# Designing a nanobody against CheW

The target is the chemotaxis protein CheW from Xanthomonas perforans.

Target sequence: LDVMPGDADVAAQYLTFQLDGETFATSILGIREIIQYRAPTPVPSMPDCVRGVINLRGAVVPVVDLQSRLGRADSTIGKRSCIVIVASEQAQGTQVIGVLVDAVNAVIEQAEQDIEAA

Starting nanobody, numbered sequentially rather than by an antibody scheme: QVQLQESGGGLVQAGGSLRLTCALSERNSLILALGWFRQPPGKEREFVASLEVYSGDTHYTDSVKGRFTISRDNAENTLYLQMNSLKTEDTAVYYCAAGYSATGRRPSDYQYWGQGTQVTVSS

Predicted structure:
């Protein structure tokens, strides 16, 4: 796992998740919440990796199929499928998107000896 | 910071029922599991039941399957343990817990703990 440090309060914490049987980790920085999968409403003219949009407390949030975004096959939805709601800083401000993953497994804390470069 | 407070413990005759409640002080989107543990007299804390927050899947230790039900109310941020057909071996201090491991069954998989509530089952 290749991980980047974040803010001091959360720099050592990472979310582990599954895509097609493989385990990934990402910093918890920018994760707003994790929700159970809900089928997004398809929207014309979206990129192929975007499954559609969901209504999150009144906000329209696009849902990106992360496996598809990485050039892989579209995700298969199962009981443990989740949408990870992330905030991304863009030139025009903060963008909130949903990231479809096959499952979330754990939040792990980074100790210096527990993290190895890829 | 997540704080947990159990209630609903007490003295009950064998065959009876109790419902334990755990109030959580706040939402933390990184909590992936909610669970109940118990510590019988003179023994180590042991797993009872857990609920995966985002999938809804539930898990039980074998000795309570069919008798205990874990559930939660998201609107009230509350976790429950319905305990039916209680036996004297169910006597323990019961703890609710929240953790970062979705399928965690060990105490070390849980980062936040209540102070416990005593359940005593008399014959």
């Amino acid at each position: 796992l290749d991980v980047m440090p974040g803010d001091a309060d959360v720099a050592a914490q990472y979310l582990t998740f599954q895509l097609d049987g493989e385990t990934f980790a990402t910093s918890i920085l920018g994760i707003r919440e994790i929700i159970q999968y809900r089928a997004p409403t398809p929207v014309p003219s979206m990129p192929d990796c975007v499954r559609g949009v969901i209504n999150l407390r009144g906000a329209v949030v696009p849902v990106v199929d992360l496996q598809s975004r990485l050039g892989r096959a579209d995700s298969t939805i199962g009981k443990r499928s989740c949408i990870v709601i992330v905030a991304s800083e863009q030139a025009q401000g903060t963008q909130v998107i949903g990231v479809l993953v096959d499952a979330v497994n754990a939040v792990i804390e980074q100790a210096e000896q527990d993290i190895e470069a890829a | 910071q997540v704080q947990l407070q159990e209630s609903g413990g007490g003295l009950v005759q064998a065959g009876g029922s109790l419902r334990l409640t755990c109030a959580l002080s706040e939402r933390n989107s990184l909590i992936l599991a909610l669970g109940w543990f118990r510590q019988p007299p003179g023994k180590e804390r042991e797993f009872v039941a857990s609920l995966e927050v985002y999938s809804g899947d539930t898990h039980y230790t074998d000795s309570v399957k069919g008798r205990f039900t874990i559930s939660r109310d998201n609107a009230e941020n509350t976790l429950y343990l319905q305990m039916n057909s209680l036996k004297t071996e169910d006597t323990a201090v019961y703890y609710c817990a929240a953790g970062y491991s979705a399928t965690g069954r060990r105490p070390s998989d849980y980062q936040y703990w209540g102070q416990g509530t005593q359940v005593t089952v008399s014959s």

All structures and effects on binding here are a prediction model's estimates, not laboratory measurements.

## 1. D109Q

The binder's Asp109, in CDR3, makes no steady contact with the target. With glutamine in its place, the design outperforms the starting nanobody in silico and becomes the baseline.

Gln109 also stays clear of the target, although binder Tyr54 now rests against the target's Cys82. Removing the charge may influence the loop indirectly, but no contact at position 109 explains the gain.

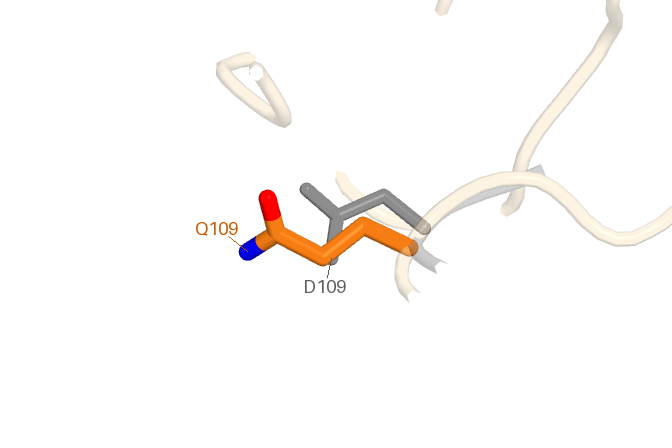
D109Q, with no target residue near enough to draw; in the close-ups, old side chains are gray, new ones orange and target residues blue. Throughout, dashed lines are the polar contacts of just the one model drawn; some don't hold up in repeat predictions, and the text doesn't count them.

## 2. A102N

Ala102, also in CDR3, lies against the target's Asn105, and their backbones are hydrogen-bonded. The asparagine variant is predicted to bind more tightly, so it replaces the baseline.

Asn102 keeps those contacts and adds a hydrogen bond to the backbone of target Val104. An amide can engage the exposed edge of a strand as a methyl group cannot, which probably helps. Elsewhere, binder Asp57 gains a salt bridge with target Arg80.

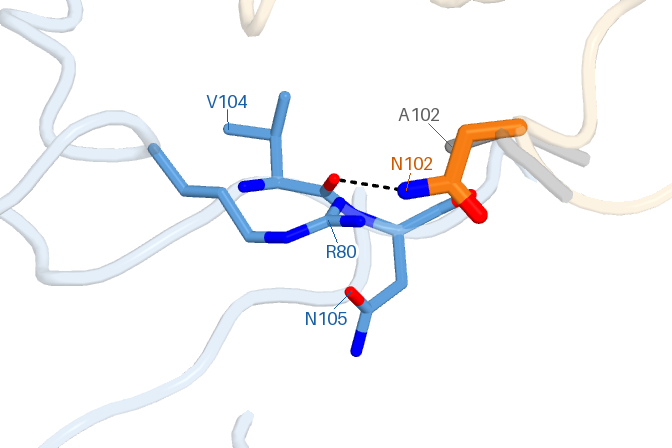
A102N beside the target's Arg80, Val104 and Asn105.

## 3. L32S

In CDR1, Leu32 covers the target's strand residues Val104, Asn105 and Ala106. Serine here comes out far behind in the prediction and is dropped.

The model cannot place this variant reliably on the target. A small polar side chain presumably leaves bare the nonpolar surface that leucine buries.

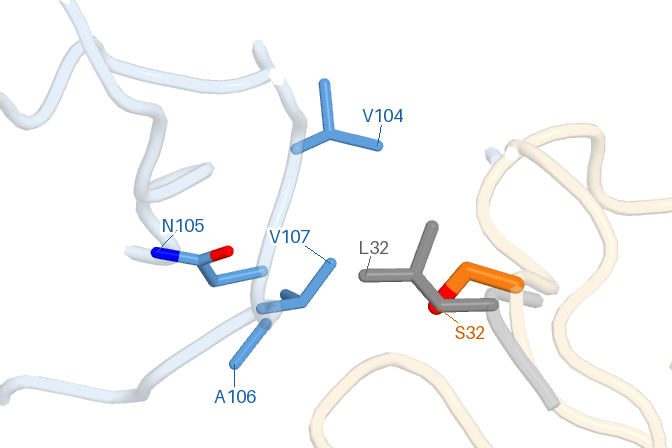
L32S overlaid on the baseline's pose, near target residues Val104 to Val107.

## 4. Y54Q

Tyr54, in CDR2, nestles among the target's Ile34, Ile35, Cys82 and Val104. It hydrogen-bonds to the backbone of Ile34, while its own backbone bonds to target Gln36. The glutamine design underperforms badly in silico, and tyrosine stays.

No dependable binding geometry emerges. Glutamine can form hydrogen bonds, but probably cannot fill this largely hydrophobic site as a ring does.

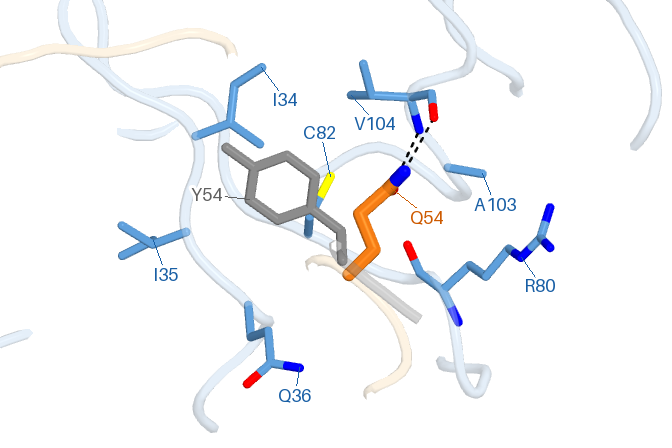
Y54Q with target residues including Ile34, Ile35, Gln36, Cys82 and Val104.

## 5. D57S

Asp57 of CDR2 forms salt bridges with Lys79 and Arg80 in a target loop. Predicted binding is much weaker with serine, and the baseline is unchanged.

The variant's placement is uncertain. Losing the charge pairing is a plausible cause, at least with the rest of the binder as it stands.

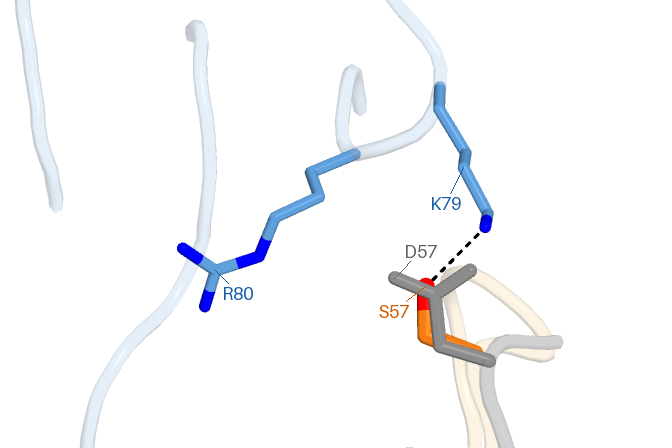
D57S next to the target's Lys79 and Arg80.

## 6. Y100D

Tyr100, in CDR3, leans on the target's Val107 and shares a backbone hydrogen bond with it. Aspartate comes out ahead in the prediction and is carried forward.

Asp100 preserves both interactions, while binder Leu32 loses touch with target Val104. The ring appears dispensable, perhaps because the backbone does the main work here. The contacts do not show why aspartate is favored.

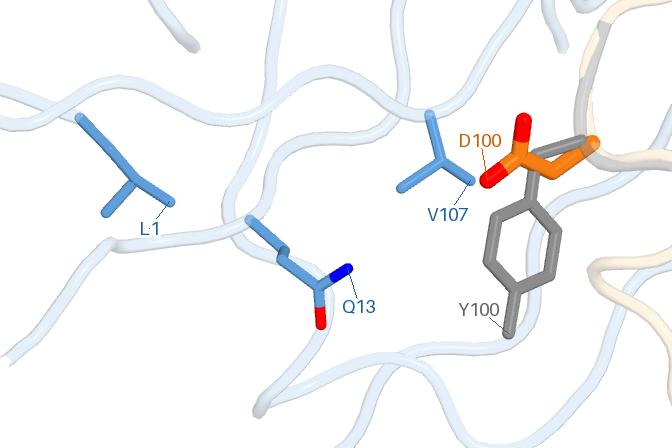
Y100D with the target's Leu1, Gln13 and Val107.

## 7. S29N

Ser29 of CDR1 sits against the target's Glu33 and Ile34 and hydrogen-bonds to the Ile34 backbone. Asparagine is predicted to bind far more weakly and is not kept.

Asn29 still meets Glu33, but leaves Ile34 and bonds to the backbone of target Arg32 instead. Binder Asp57 also loses its salt bridge to target Arg80. The longer side chain may be unable to reproduce serine's close fit.

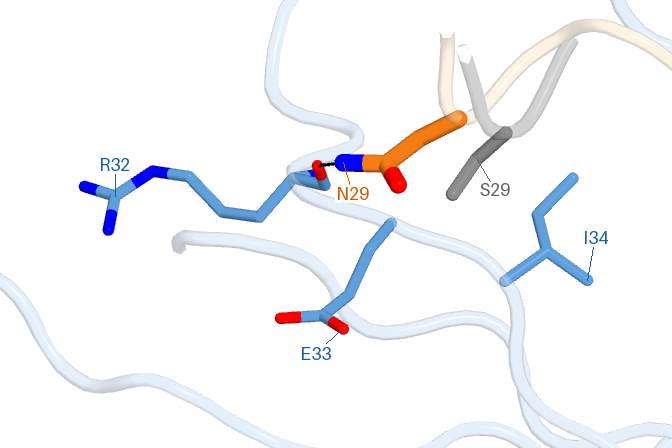
S29N alongside the target's Arg32, Glu33 and Ile34.

## 8. S29V

The same binder serine, bonded to the backbone of target Ile34, now becomes valine. This design falls well behind in the prediction, so Ser29 remains.

The model finds no convincing arrangement for the complex. Valine is branched and lacks a hydroxyl; taken with the asparagine result, this suggests that both small size and a well-placed hydrogen bond matter.

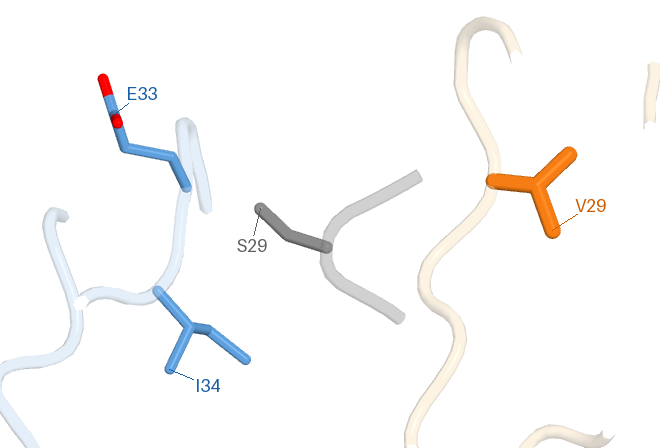
S29V superimposed on the baseline's pose, by the target's Glu33 and Ile34.

## 9. Y54I

In the current baseline, binder Tyr54 contacts the target's Ile34, Cys82 and Val104, with its backbone bonded to Gln36. Isoleucine underperforms by a wide margin in silico and is discarded.

This variant cannot be positioned with confidence. Hydrophobicity alone seems insufficient, perhaps because a short, branched side chain lacks tyrosine's reach and flat shape.

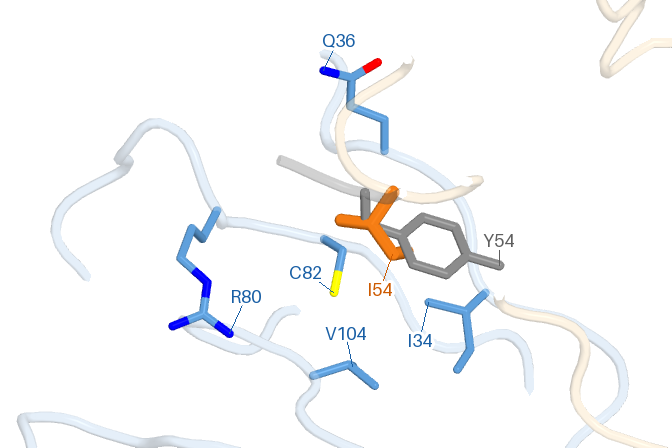
Y54I among the target's Ile34, Gln36, Arg80, Cys82 and Val104.

## 10. Y54F

Phenylalanine removes only the hydroxyl from the binder ring that lies against target Ile34, Cys82 and Val104. The design is predicted to bind much more weakly, and the baseline stands.

Phe54 retains tyrosine's contacts and also touches target Ile35 and Gln36. Binder Ser29, Leu30 and Leu32 gain contacts too, so the contacts do not explain the loss. The hydroxyl may matter, although Tyr54's hydrogen bond to the Ile34 backbone appears in some baselines and not in this one.

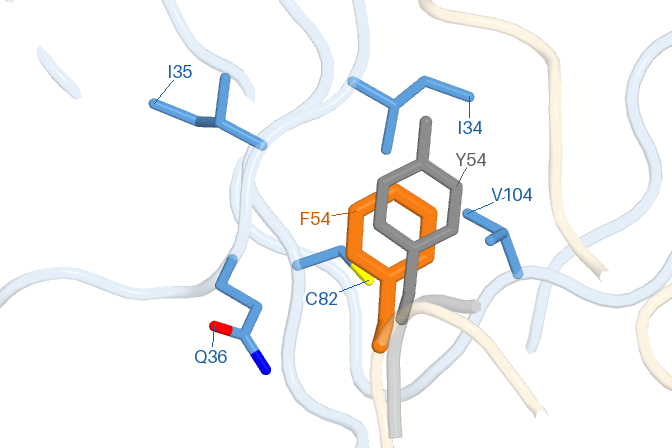
Y54F with the target's Ile34, Ile35, Gln36, Cys82 and Val104.

## 11. Y54Q

Glutamine is tried again in place of Tyr54 and its contacts with target Ile34, Gln36, Cys82 and Val104, this time with Asp100 in the binder. It comes out far behind in the prediction and is set aside.

Again the model settles on no reliable complex. With polar, aliphatic and aromatic replacements all disfavored, the site seems to need tyrosine's combination of ring and hydroxyl.

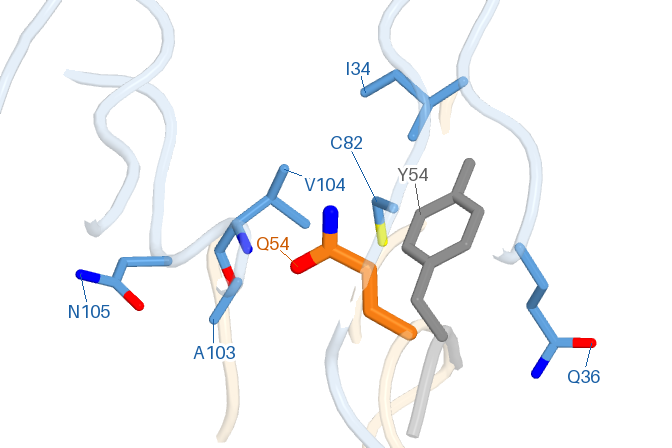
Y54Q laid over the baseline's pose, near target residues including Ile34, Gln36, Cys82 and Val104.

## 12. L30R/L32F/S101A

In CDR1, Leu30 touches the target's Ile28 and Val107, and Leu32 touches Asn105 and Ala106. Ser101 of CDR3 only grazes the latter pair. Together the substitutions underperform severely in silico, and none is kept.

The binding geometry is unresolved. Arginine may bring charge into a hydrophobic patch, and phenylalanine may crowd the strand, but no single substitution can be blamed.

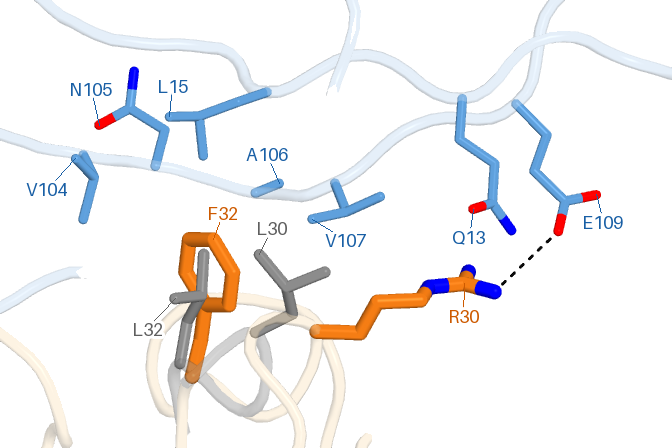
L30R and L32F with target residues including Val104, Asn105, Ala106 and Val107.

## 13. D57S/D100R/S101R

Binder Asp57 pairs with the target's Lys79 and Arg80, Asp100 holds Val107 through its backbone, and Ser101 brushes Asn105 and Ala106. The combination is predicted to bind more tightly and becomes the baseline.

Arg100 keeps the Val107 contacts and adds a hydrogen bond to target Gln13, while Arg101 settles against Ala106. Ser57 has only a glancing contact with Lys79. Binder Ser55 now meets Lys79, and Leu32 regains Val104.

D57S alone was strongly disfavored in an earlier baseline, so the long arginine side chains may compensate for the lost salt bridges. Their separate contributions are unknown.

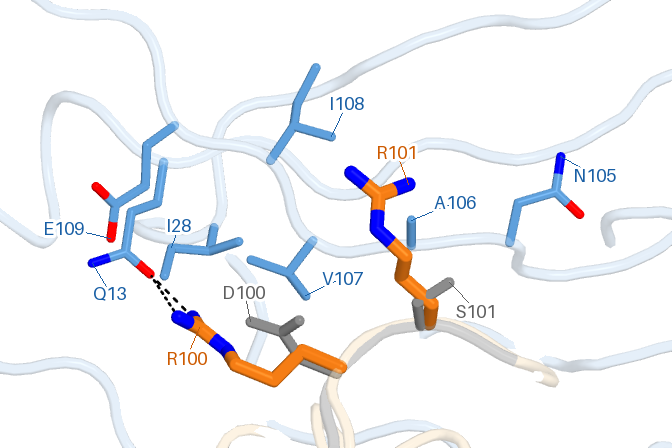
D100R and S101R with target residues including Gln13, Asn105, Ala106 and Val107.

## 14. S57R

Binder Ser57 sits at the fringe of the target's Lys79. With arginine here, the design lands far behind in the prediction, and serine is retained.

Arg57 brings positive charge close to target Arg80, and binder Ser55 loses its contact with Lys79. Repulsion is the likely cause: this basic loop accommodates aspartate or, in the right context, serine.

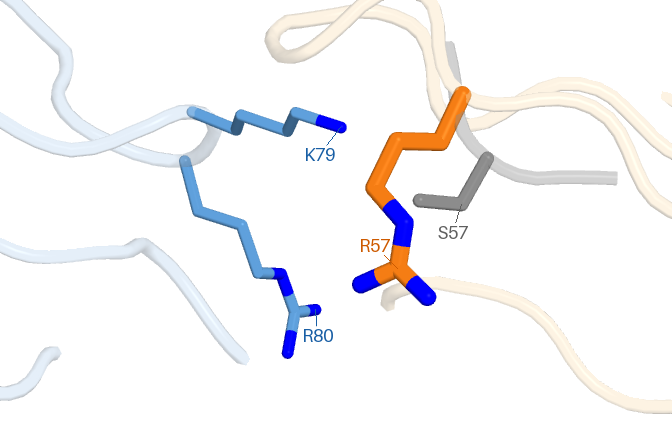
S57R facing the target's Lys79 and Arg80.

## 15. N102T

Binder Asn102 hydrogen-bonds to the backbone of target Val104 and pairs, backbone to backbone, with Asn105. Threonine underperforms in silico, leaving the baseline in place.

Thr102 keeps the pairing and adds hydrogen bonds to target Arg80 and the Asn105 backbone, but loses the bond to Val104. Binder Ser29 also lets go of target Ile34, and Tyr54 of Val104. Asparagine's bond, which alanine also lacks, may help seat the neighboring loops.

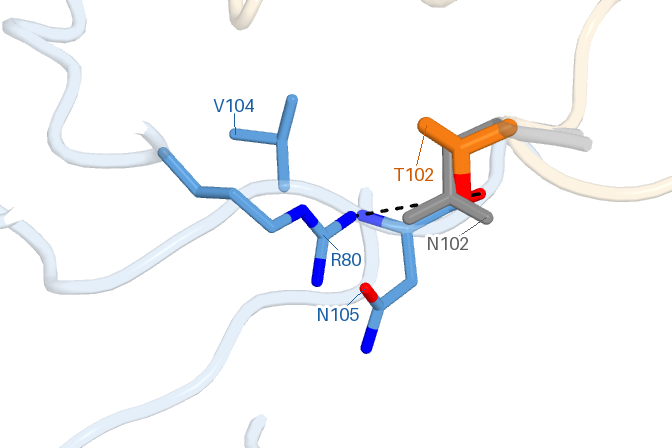
N102T near the target's Arg80, Val104 and Asn105.

## What the predictions favor

The best design overall is design 13, which carries D57S/Y100R/S101R/A102N/D109Q relative to the start. It far outperforms the starting nanobody in silico, though its predicted interface is only moderately confident.

Final sequence: QVQLQESGGGLVQAGGSLRLTCALSERNSLILALGWFRQPPGKEREFVASLEVYSGSTHYTDSVKGRFTISRDNAENTLYLQMNSLKTEDTAVYYCAAGRRNTGRRPSQYQYWGQGTQVTVSS

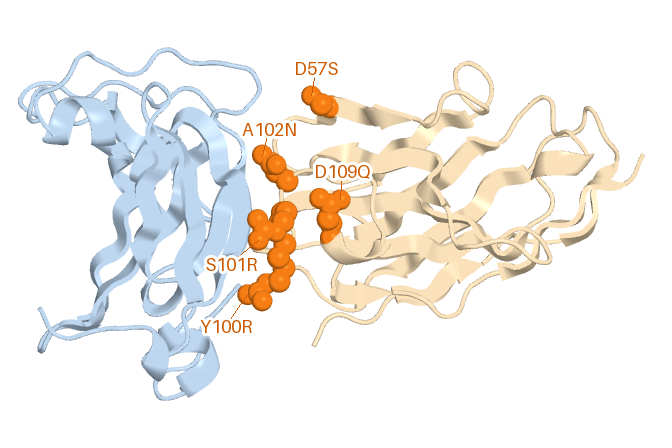
The final complex, with the target pale blue, the binder pale orange and side chains that differ from the start as orange spheres.

Along the target's Val104 to Val107 strand, the predictions favor backbone pairing from binder positions 100 and 102, with asparagine at 102 reaching the Val104 backbone. Position 100 accepts varied side chains, and arginines at 100 and 101 do well as part of a combination. Binder Leu32 covers the same strand, while Leu30, never varied alone, spans target Ile28 and Val107.

Around the target's Ile34, the model prefers a small hydrogen-bonding serine at binder position 29 and tyrosine at 54. Facing target Lys79 and Arg80, the best design keeps Ser55 and the salt bridge from Glu52 to Arg80, both untested, with serine at 57. Away from the interface, glutamine is preferred to aspartate at binder position 109.

The binder changes to avoid, according to these predictions, are enlarging Ser29, making Leu32 small and polar, replacing Tyr54 even with phenylalanine, shortening Asn102, and either placing positive charge at 57 or removing its aspartate with no accompanying change.